# Designing a minibinder against a rubrerythrin diiron-binding domain

The target is a rubrerythrin diiron-binding domain-containing protein from an Anaerolineae bacterium.

Target sequence: MELGTFGAILRFALDWEAQVATFYEQAARGSWSEEFRELARGARKRLERLERARREGIAEMILEPIVGLQSDPYWIDTVPHEEELGLLRQALSVEEKGQRFYREAGSKLPIREVARLFEQLAEDNGTRAERVRHLIGGVDPCGKS

Starting binder: SLPGEIARLRYLTLAGLKKLRIARHDADFEFIIETIEDLLADLVKKDPSQAGFAAEIRREIEKLKRARQ

Co-folded model of the target and the binder:
Amino acid sequence: MELGTFGAILRFALDWEAQVATFYEQAARGSWSEEFRELARGARKRLERLERARREGIAEMILEPIVGLQSDPYWIDTVPHEEELGLLRQALSVEEKGQRFYREAGSKLPIREVARLFEQLAEDNGTRAERVRHLIGGVDPCGKS
Amino acid sequence: SLPGEIARLRYLTLAGLKKLRIARHDADFEFIIETIEDLLADLVKKDPSQAGFAAEIRREIEKLKRARQ
Repeated sequence: MELGTFGAILRFALDWEAQVATFYEQAARGSWSEEFRELARGARKRLERLERARREGIAEMILEPIVGLQSDPYWIDTVPHEEELGLLRQALSVEEKGQRFYREAGSKLPIREVARLFEQLAEDNGTRAERVRHLIGGVDPCGKS
Repeated sequence: SLPGEIARLRYLTLAGLKKLRIARHDADFEFIIETIEDLLADLVKKDPSQAGFAAEIRREIEKLKRARQ
């Protein structure tokens, strides 16, 4: 699906962050429940930043078409995987997709404040992905502890 | 301050209505309405005396919805 307007991009980001928060809240069980709860809280805070950007940006909202952005590459399966390593790999995929989305969308947004927010969210996705990679490293047979 | 917050919420609501009047894409039209409703809900929650203003804004939104057919 084409994300062809400022409103479409913002709505997608808001829905996406809500889904990510829900994913981590549902995934927060077993060995890494505390880590997943922290990632869920972070996603809720990212959602709050986007909601604020929605309100504050209404006066400067651009109504012209935005081209070259599709939603399909960023679709996520929000049903937590039953297997521990599969769940961690799923979480990593979520964070990597988020990073790519915010980088690409941010590069197309003409409003500096929103584009800057998207850049910051993409960097945060990178940090979140590294946290998940660390957890995967703890489960990896080659990483024996 | 609360008076400053009320003034800000009213300003953003009116700015949203200006954008709504010239929005051409359905996705933007819907997005702006959702944003205005969120602003109005917060406005009335913080200051119930704003209910009359909120009702006026909602009437304007309905007129714009009908005009788009």

All structures and binding changes described here are computed predictions, not measurements.

## The two helices and their connecting loop

In step 1, the F31W/I32P variant shows far poorer predicted binding than its parent, the starting design. On the binder's helix 2, Trp31 gains the target's Phe6 and Ile58 but gives up the contacts Phe31 makes with Leu10 and Arg54. Pro32 loses target Ile58, and binder His25 and Asp28 both leave target Thr5. Proline probably distorts the helix, though the larger ring may share the blame.

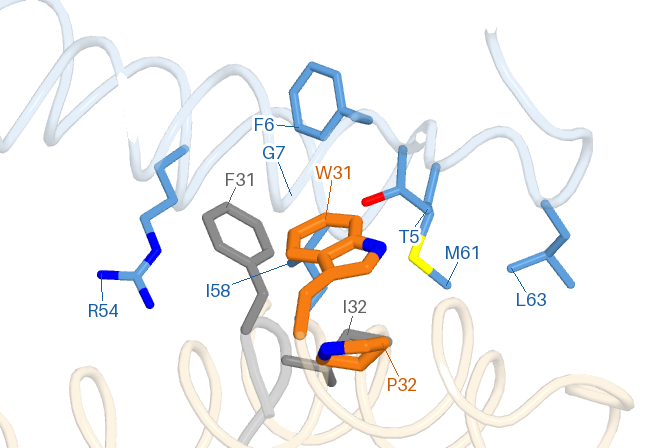
F31W/I32P near target Gly7, Arg54, Ile58 and Met61, with old side chains in gray, new ones in orange and target residues in blue. Dashes in these pictures mark polar contacts in a single prediction; some don't hold up in repeat predictions, and the text doesn't count them.

Step 2, L12D, is expected to bind worse than the parent. Leu12 on helix 1 lies against the target's Glu56 and Ile58, whereas Asp12 reaches only Ile58. A carboxylate is likely unwelcome so near that of Glu56.

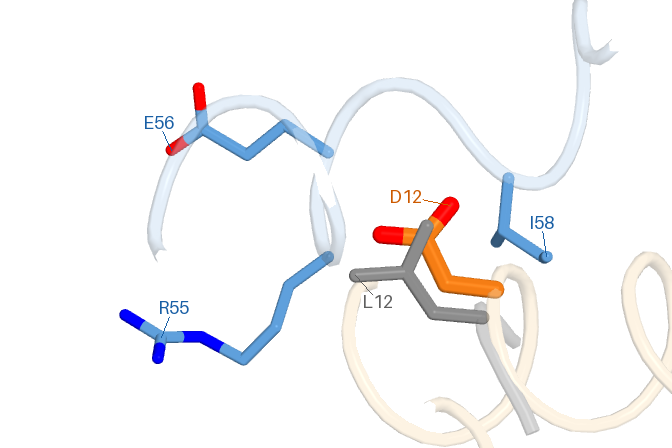
L12D beside target Arg55, Glu56 and Ile58.

Introducing D28S/F31M in step 3 lowers the predicted affinity. Binder Asp28 hydrogen-bonds to target Thr5 and the Gly7 backbone and rests on Met61 and Leu63, while serine only grazes Thr5 and Leu63. Met31 keeps the phenylalanine's partners, so I suspect the loss of Asp28, although the substitutions are not separated.

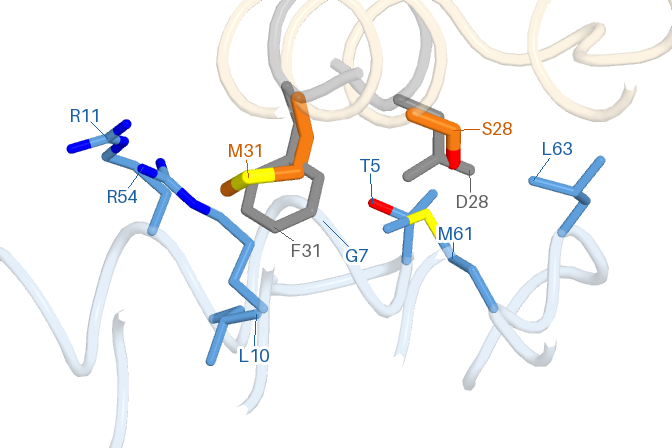
D28S/F31M near target Thr5, Gly7, Arg54 and Met61.

In step 4, H25F is predicted to keep about the parent's affinity. The new ring in the binder's loop retains target Thr5 and adds Pro65, but binder Lys19 stops packing against target Met61. The effects may cancel, and the substitution is not kept.

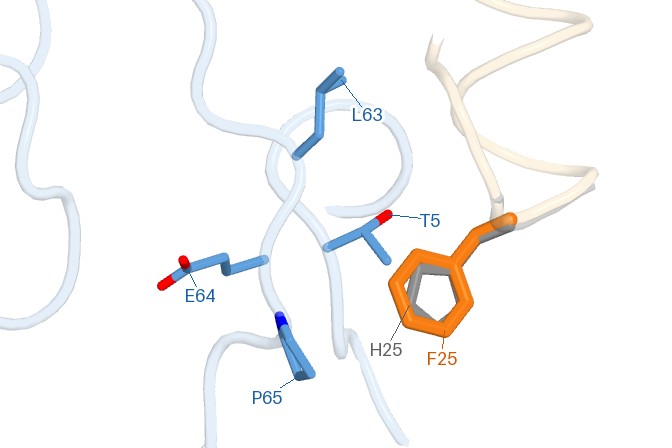
H25F beside target Thr5, Leu63 and Pro65.

## Helix 1 and positions along helix 2

Step 5 tries R8Y/D28A/I32K, which the model judges a severely impaired binder. It cannot be placed reliably on the target, so only the parent's contacts guide us. The substitutions remove Arg8's salt bridge to target Glu56, strip away Asp28's hydrogen bonds and put a charge where Ile32 meets target Ile58 and Met61. Any of these could matter.

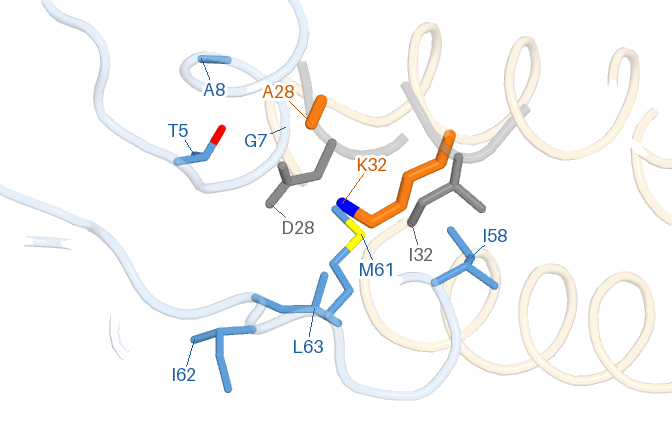
D28A/I32K laid onto the parent's pose, near target Thr5, Gly7, Ile58 and Met61.

Following L12F/G16F/A23K in step 6, the modelled complex shows greatly impaired binding, again without a trustworthy pose. In the parent, Gly16 just brushes target Ile58, which Leu12 also contacts, and Ala23 skims target Leu63. Two new rings may simply overcrowd this face of helix 1.

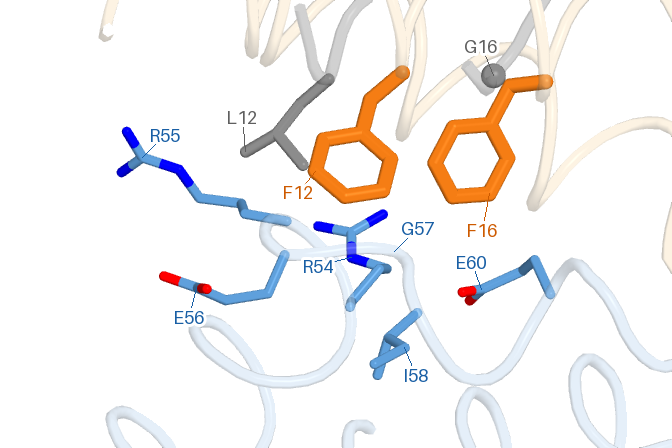
L12F/G16F near target Glu56, Gly57 and Ile58.

In step 7, L12Q/I22W/E30Q shows essentially unchanged predicted binding and is set aside. Gln12 trades the target's Glu56 and Ile58 for Arg55, Trp22 makes less contact with target Leu63 than isoleucine does, and position 30 has no stable partner either way. Binder Arg8 also loses its salt bridge. Position 12 apparently tolerates a neutral polar residue, suggesting that aspartate's problem is its charge or short reach.

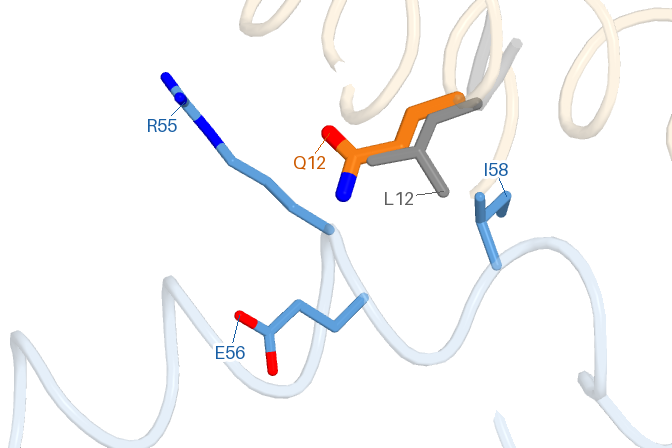
L12Q beside target Arg55, Glu56 and Ile58.

Step 8, L43A, is expected to bind about as well as the parent and is not retained. Neither side chain at this helix 2 position makes lasting contact with the target.

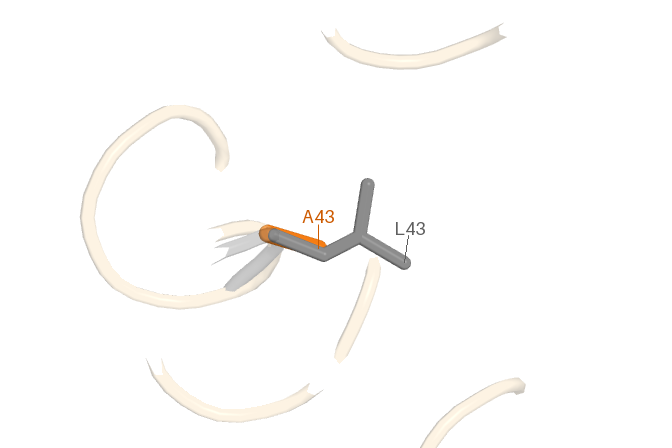
L43A, with no target residue close enough to draw.

## Helix 2 against the target's Gly7 and Arg54

Introducing A27E/F31L/K45E in step 9 raises the predicted affinity, and this variant becomes the parent. Glu27 rests against target Ala8, whereas alanine only grazes Thr5. Leu31 keeps the target's Gly7, Leu10 and Arg54 and exchanges Met61 for Phe6. Position 45 stays off the interface.

Further along the binder helix, Glu34 gains a salt bridge to target Arg54, and Thr35 hydrogen-bonds to that arginine and meets Arg55, although Asp28 lets go of Thr5. The smaller leucine may let the helix settle against the arginines, but no substitution is tested alone.

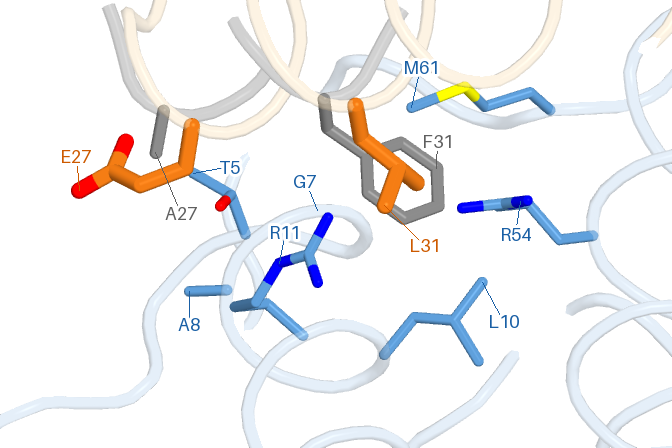
A27E/F31L near target Gly7, Ala8, Leu10 and Arg54.

In step 10, K18E/E27A/L31F is predicted to lose affinity. Ala27 hardly reaches the target, Phe31 regains target Met61, and the contacts just acquired by Glu34 and Thr35 disappear. Position 18 has no steady partner before or after. Since Glu45 remains, the earlier gain probably comes from Glu27, Leu31 or both.

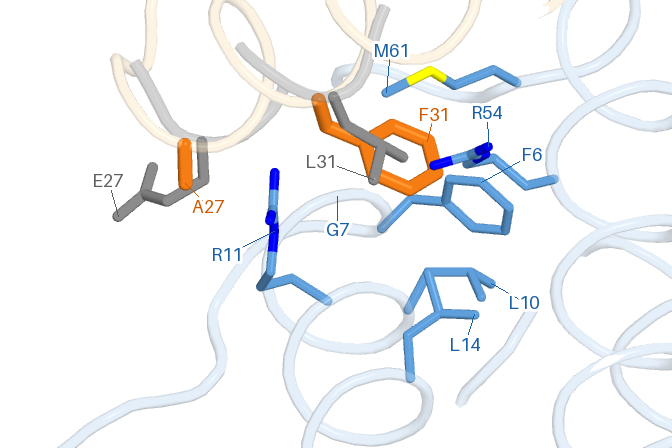
E27A/L31F near target Phe6, Gly7, Arg54 and Met61.

Step 11 tries H25W/E27S/L39Q, a much weaker binder in the prediction. All three positions lose their target partners: Thr5, Ala8 and Arg55, respectively. The salt bridges from binder Arg8 and Glu34 go too. Such widespread loss suggests that the whole binder shifts, with no single culprit identifiable.

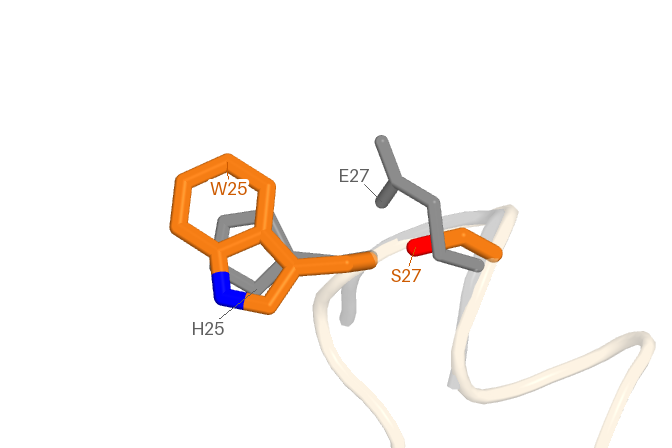
H25W/E27S with the old binder laid onto the new pose and no target residue close enough to draw.

## Helix 1 and the loop along target residues 58 to 65

Following A15V/I22L/I32L in step 12, the modelled complex shows impaired binding. Val15 still sits on target Ala59, Leu32 keeps target Ile58 and Met61, and Leu22 loosens the contact with target Leu63. Binder Lys19 actually gains contacts, so these do not readily explain the decline. A β-branched valine may fit poorly against Ala59.

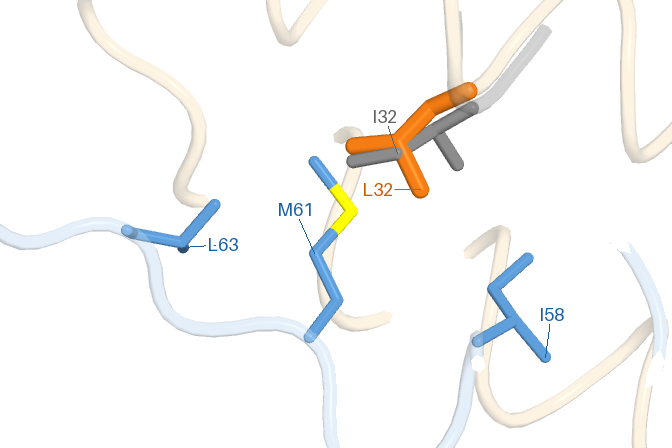
I32L beside target Ile58, Met61 and Leu63.

In step 13, G16W/A23Y/L39D shows far poorer predicted binding, and no dependable pose emerges. Large rings replace small binder residues close to target Ile58 and Leu63, and the leucine lying against target Arg55 is lost. As in step 6, crowding at position 16 is plausible, but both variants also enlarge position 23.

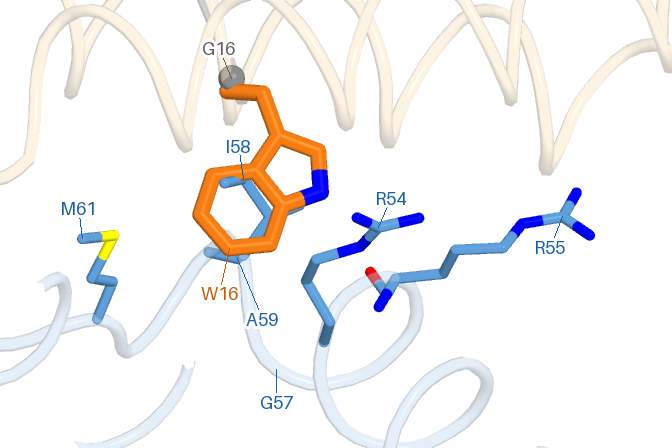
G16W laid onto the parent's pose, near target Gly57, Ile58 and Ala59.

Step 14, H25F, is expected to bind better than the parent and is carried forward. Phe25 again adds target Pro65 to Thr5, a natural pairing of nonpolar rings. This time binder Lys19 gains target Leu63, while binder Arg8 loses its salt bridge. The same substitution is neutral in step 4, so its value seems to depend on those adopted in step 9.

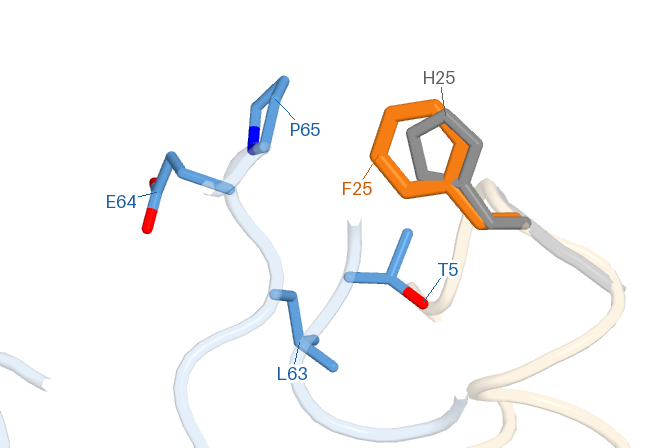
H25F beside target Thr5, Leu63 and Pro65.

Introducing A7K in step 15 leaves the predicted affinity about the same, and the parent stands. This helix 1 position has no persistent target contact as alanine or lysine.

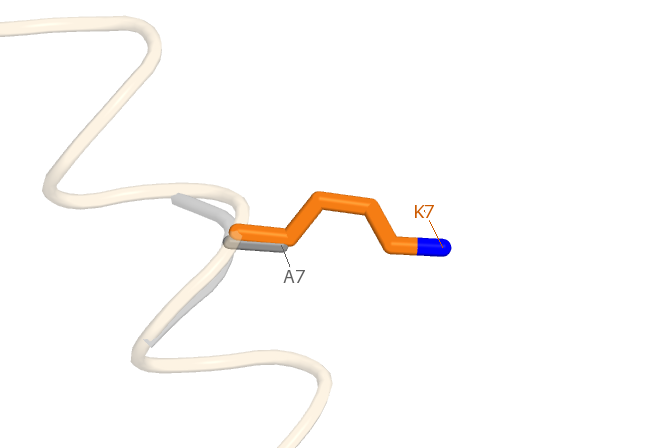
A7K, with no target residue close enough to draw.

In step 16, A15G/I22L is predicted to gain affinity and is kept. Gly15 and Leu22 touch the target's Ala59 and Leu63 more lightly than their predecessors, and binder Ile32 loses target Ile58, so the gain is not evident from the contacts. Because I22L also appears in step 12, I lean toward position 15, where removing the side chain may let helix 1 approach more closely.

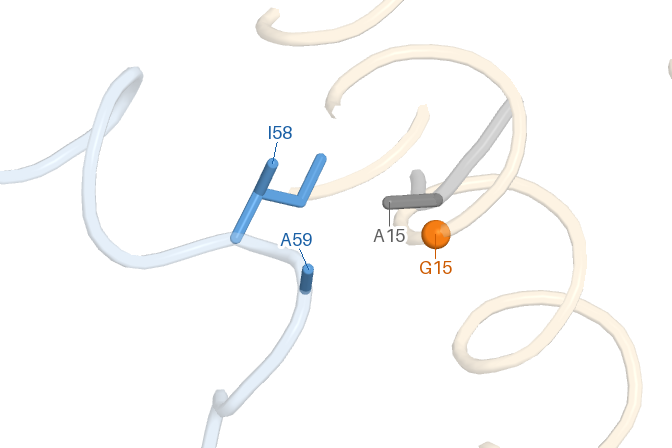
A15G beside target Ile58 and Ala59.

## What the target wants from a binder

The best design is that of step 16, carrying A15G/I22L/H25F/A27E/F31L/K45E. It has a confidently modelled interface and far better predicted binding than the start.

Final binder: SLPGEIARLRYLTLGGLKKLRLARFDEDFELIIETIEDLLADLVEKDPSQAGFAAEIRREIEKLKRARQ

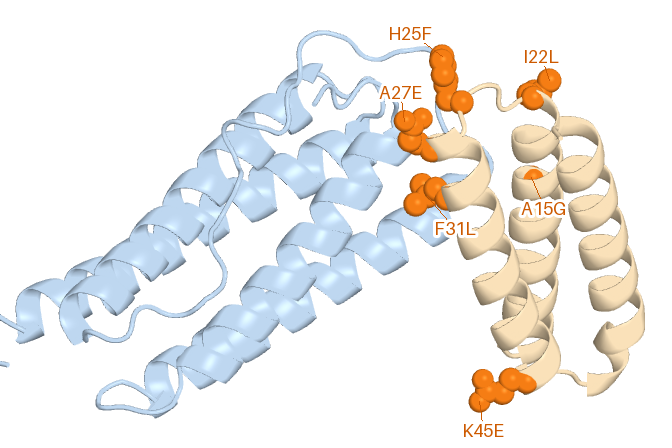
The final complex, with the target in pale blue, the binder in pale orange and side chains that differ from the start as orange spheres.

The predictions favor a helix 2 that presents acids to the target's arginines: Glu34 to Arg11 and Arg54, Asp38 to Arg54, and Asp42 to Arg55. Binder Thr35 adds a hydrogen bond to Arg54, and Leu39 lies along Arg55. Nearer the loop, they favor Glu27 over target Gly7 and Ala8, Asp28 bonded to the Gly7 backbone, and aliphatic residues at 31 and 32, with leucine against target Phe6 and Leu10 and isoleucine against Met61.

In this setting, the loop does best with Phe25 on target Thr5 and Pro65. On helix 1, the predictions favor an uncharged residue at 12 and very small ones at 15 and 16. Binder Tyr11 covers target Ala59, and Lys19 runs along the target's Ala59 to Leu63, hydrogen-bonding to the Met61 backbone. The Arg8 salt bridge appears dispensable, and positions 7 and 43 make little difference.

The predictions argue against aspartate at 12. On the weaker evidence of combined substitutions, they also disfavor bulk at 16 and 23, proline or lysine at 32, shortening Asp28, and polar replacements for Leu39.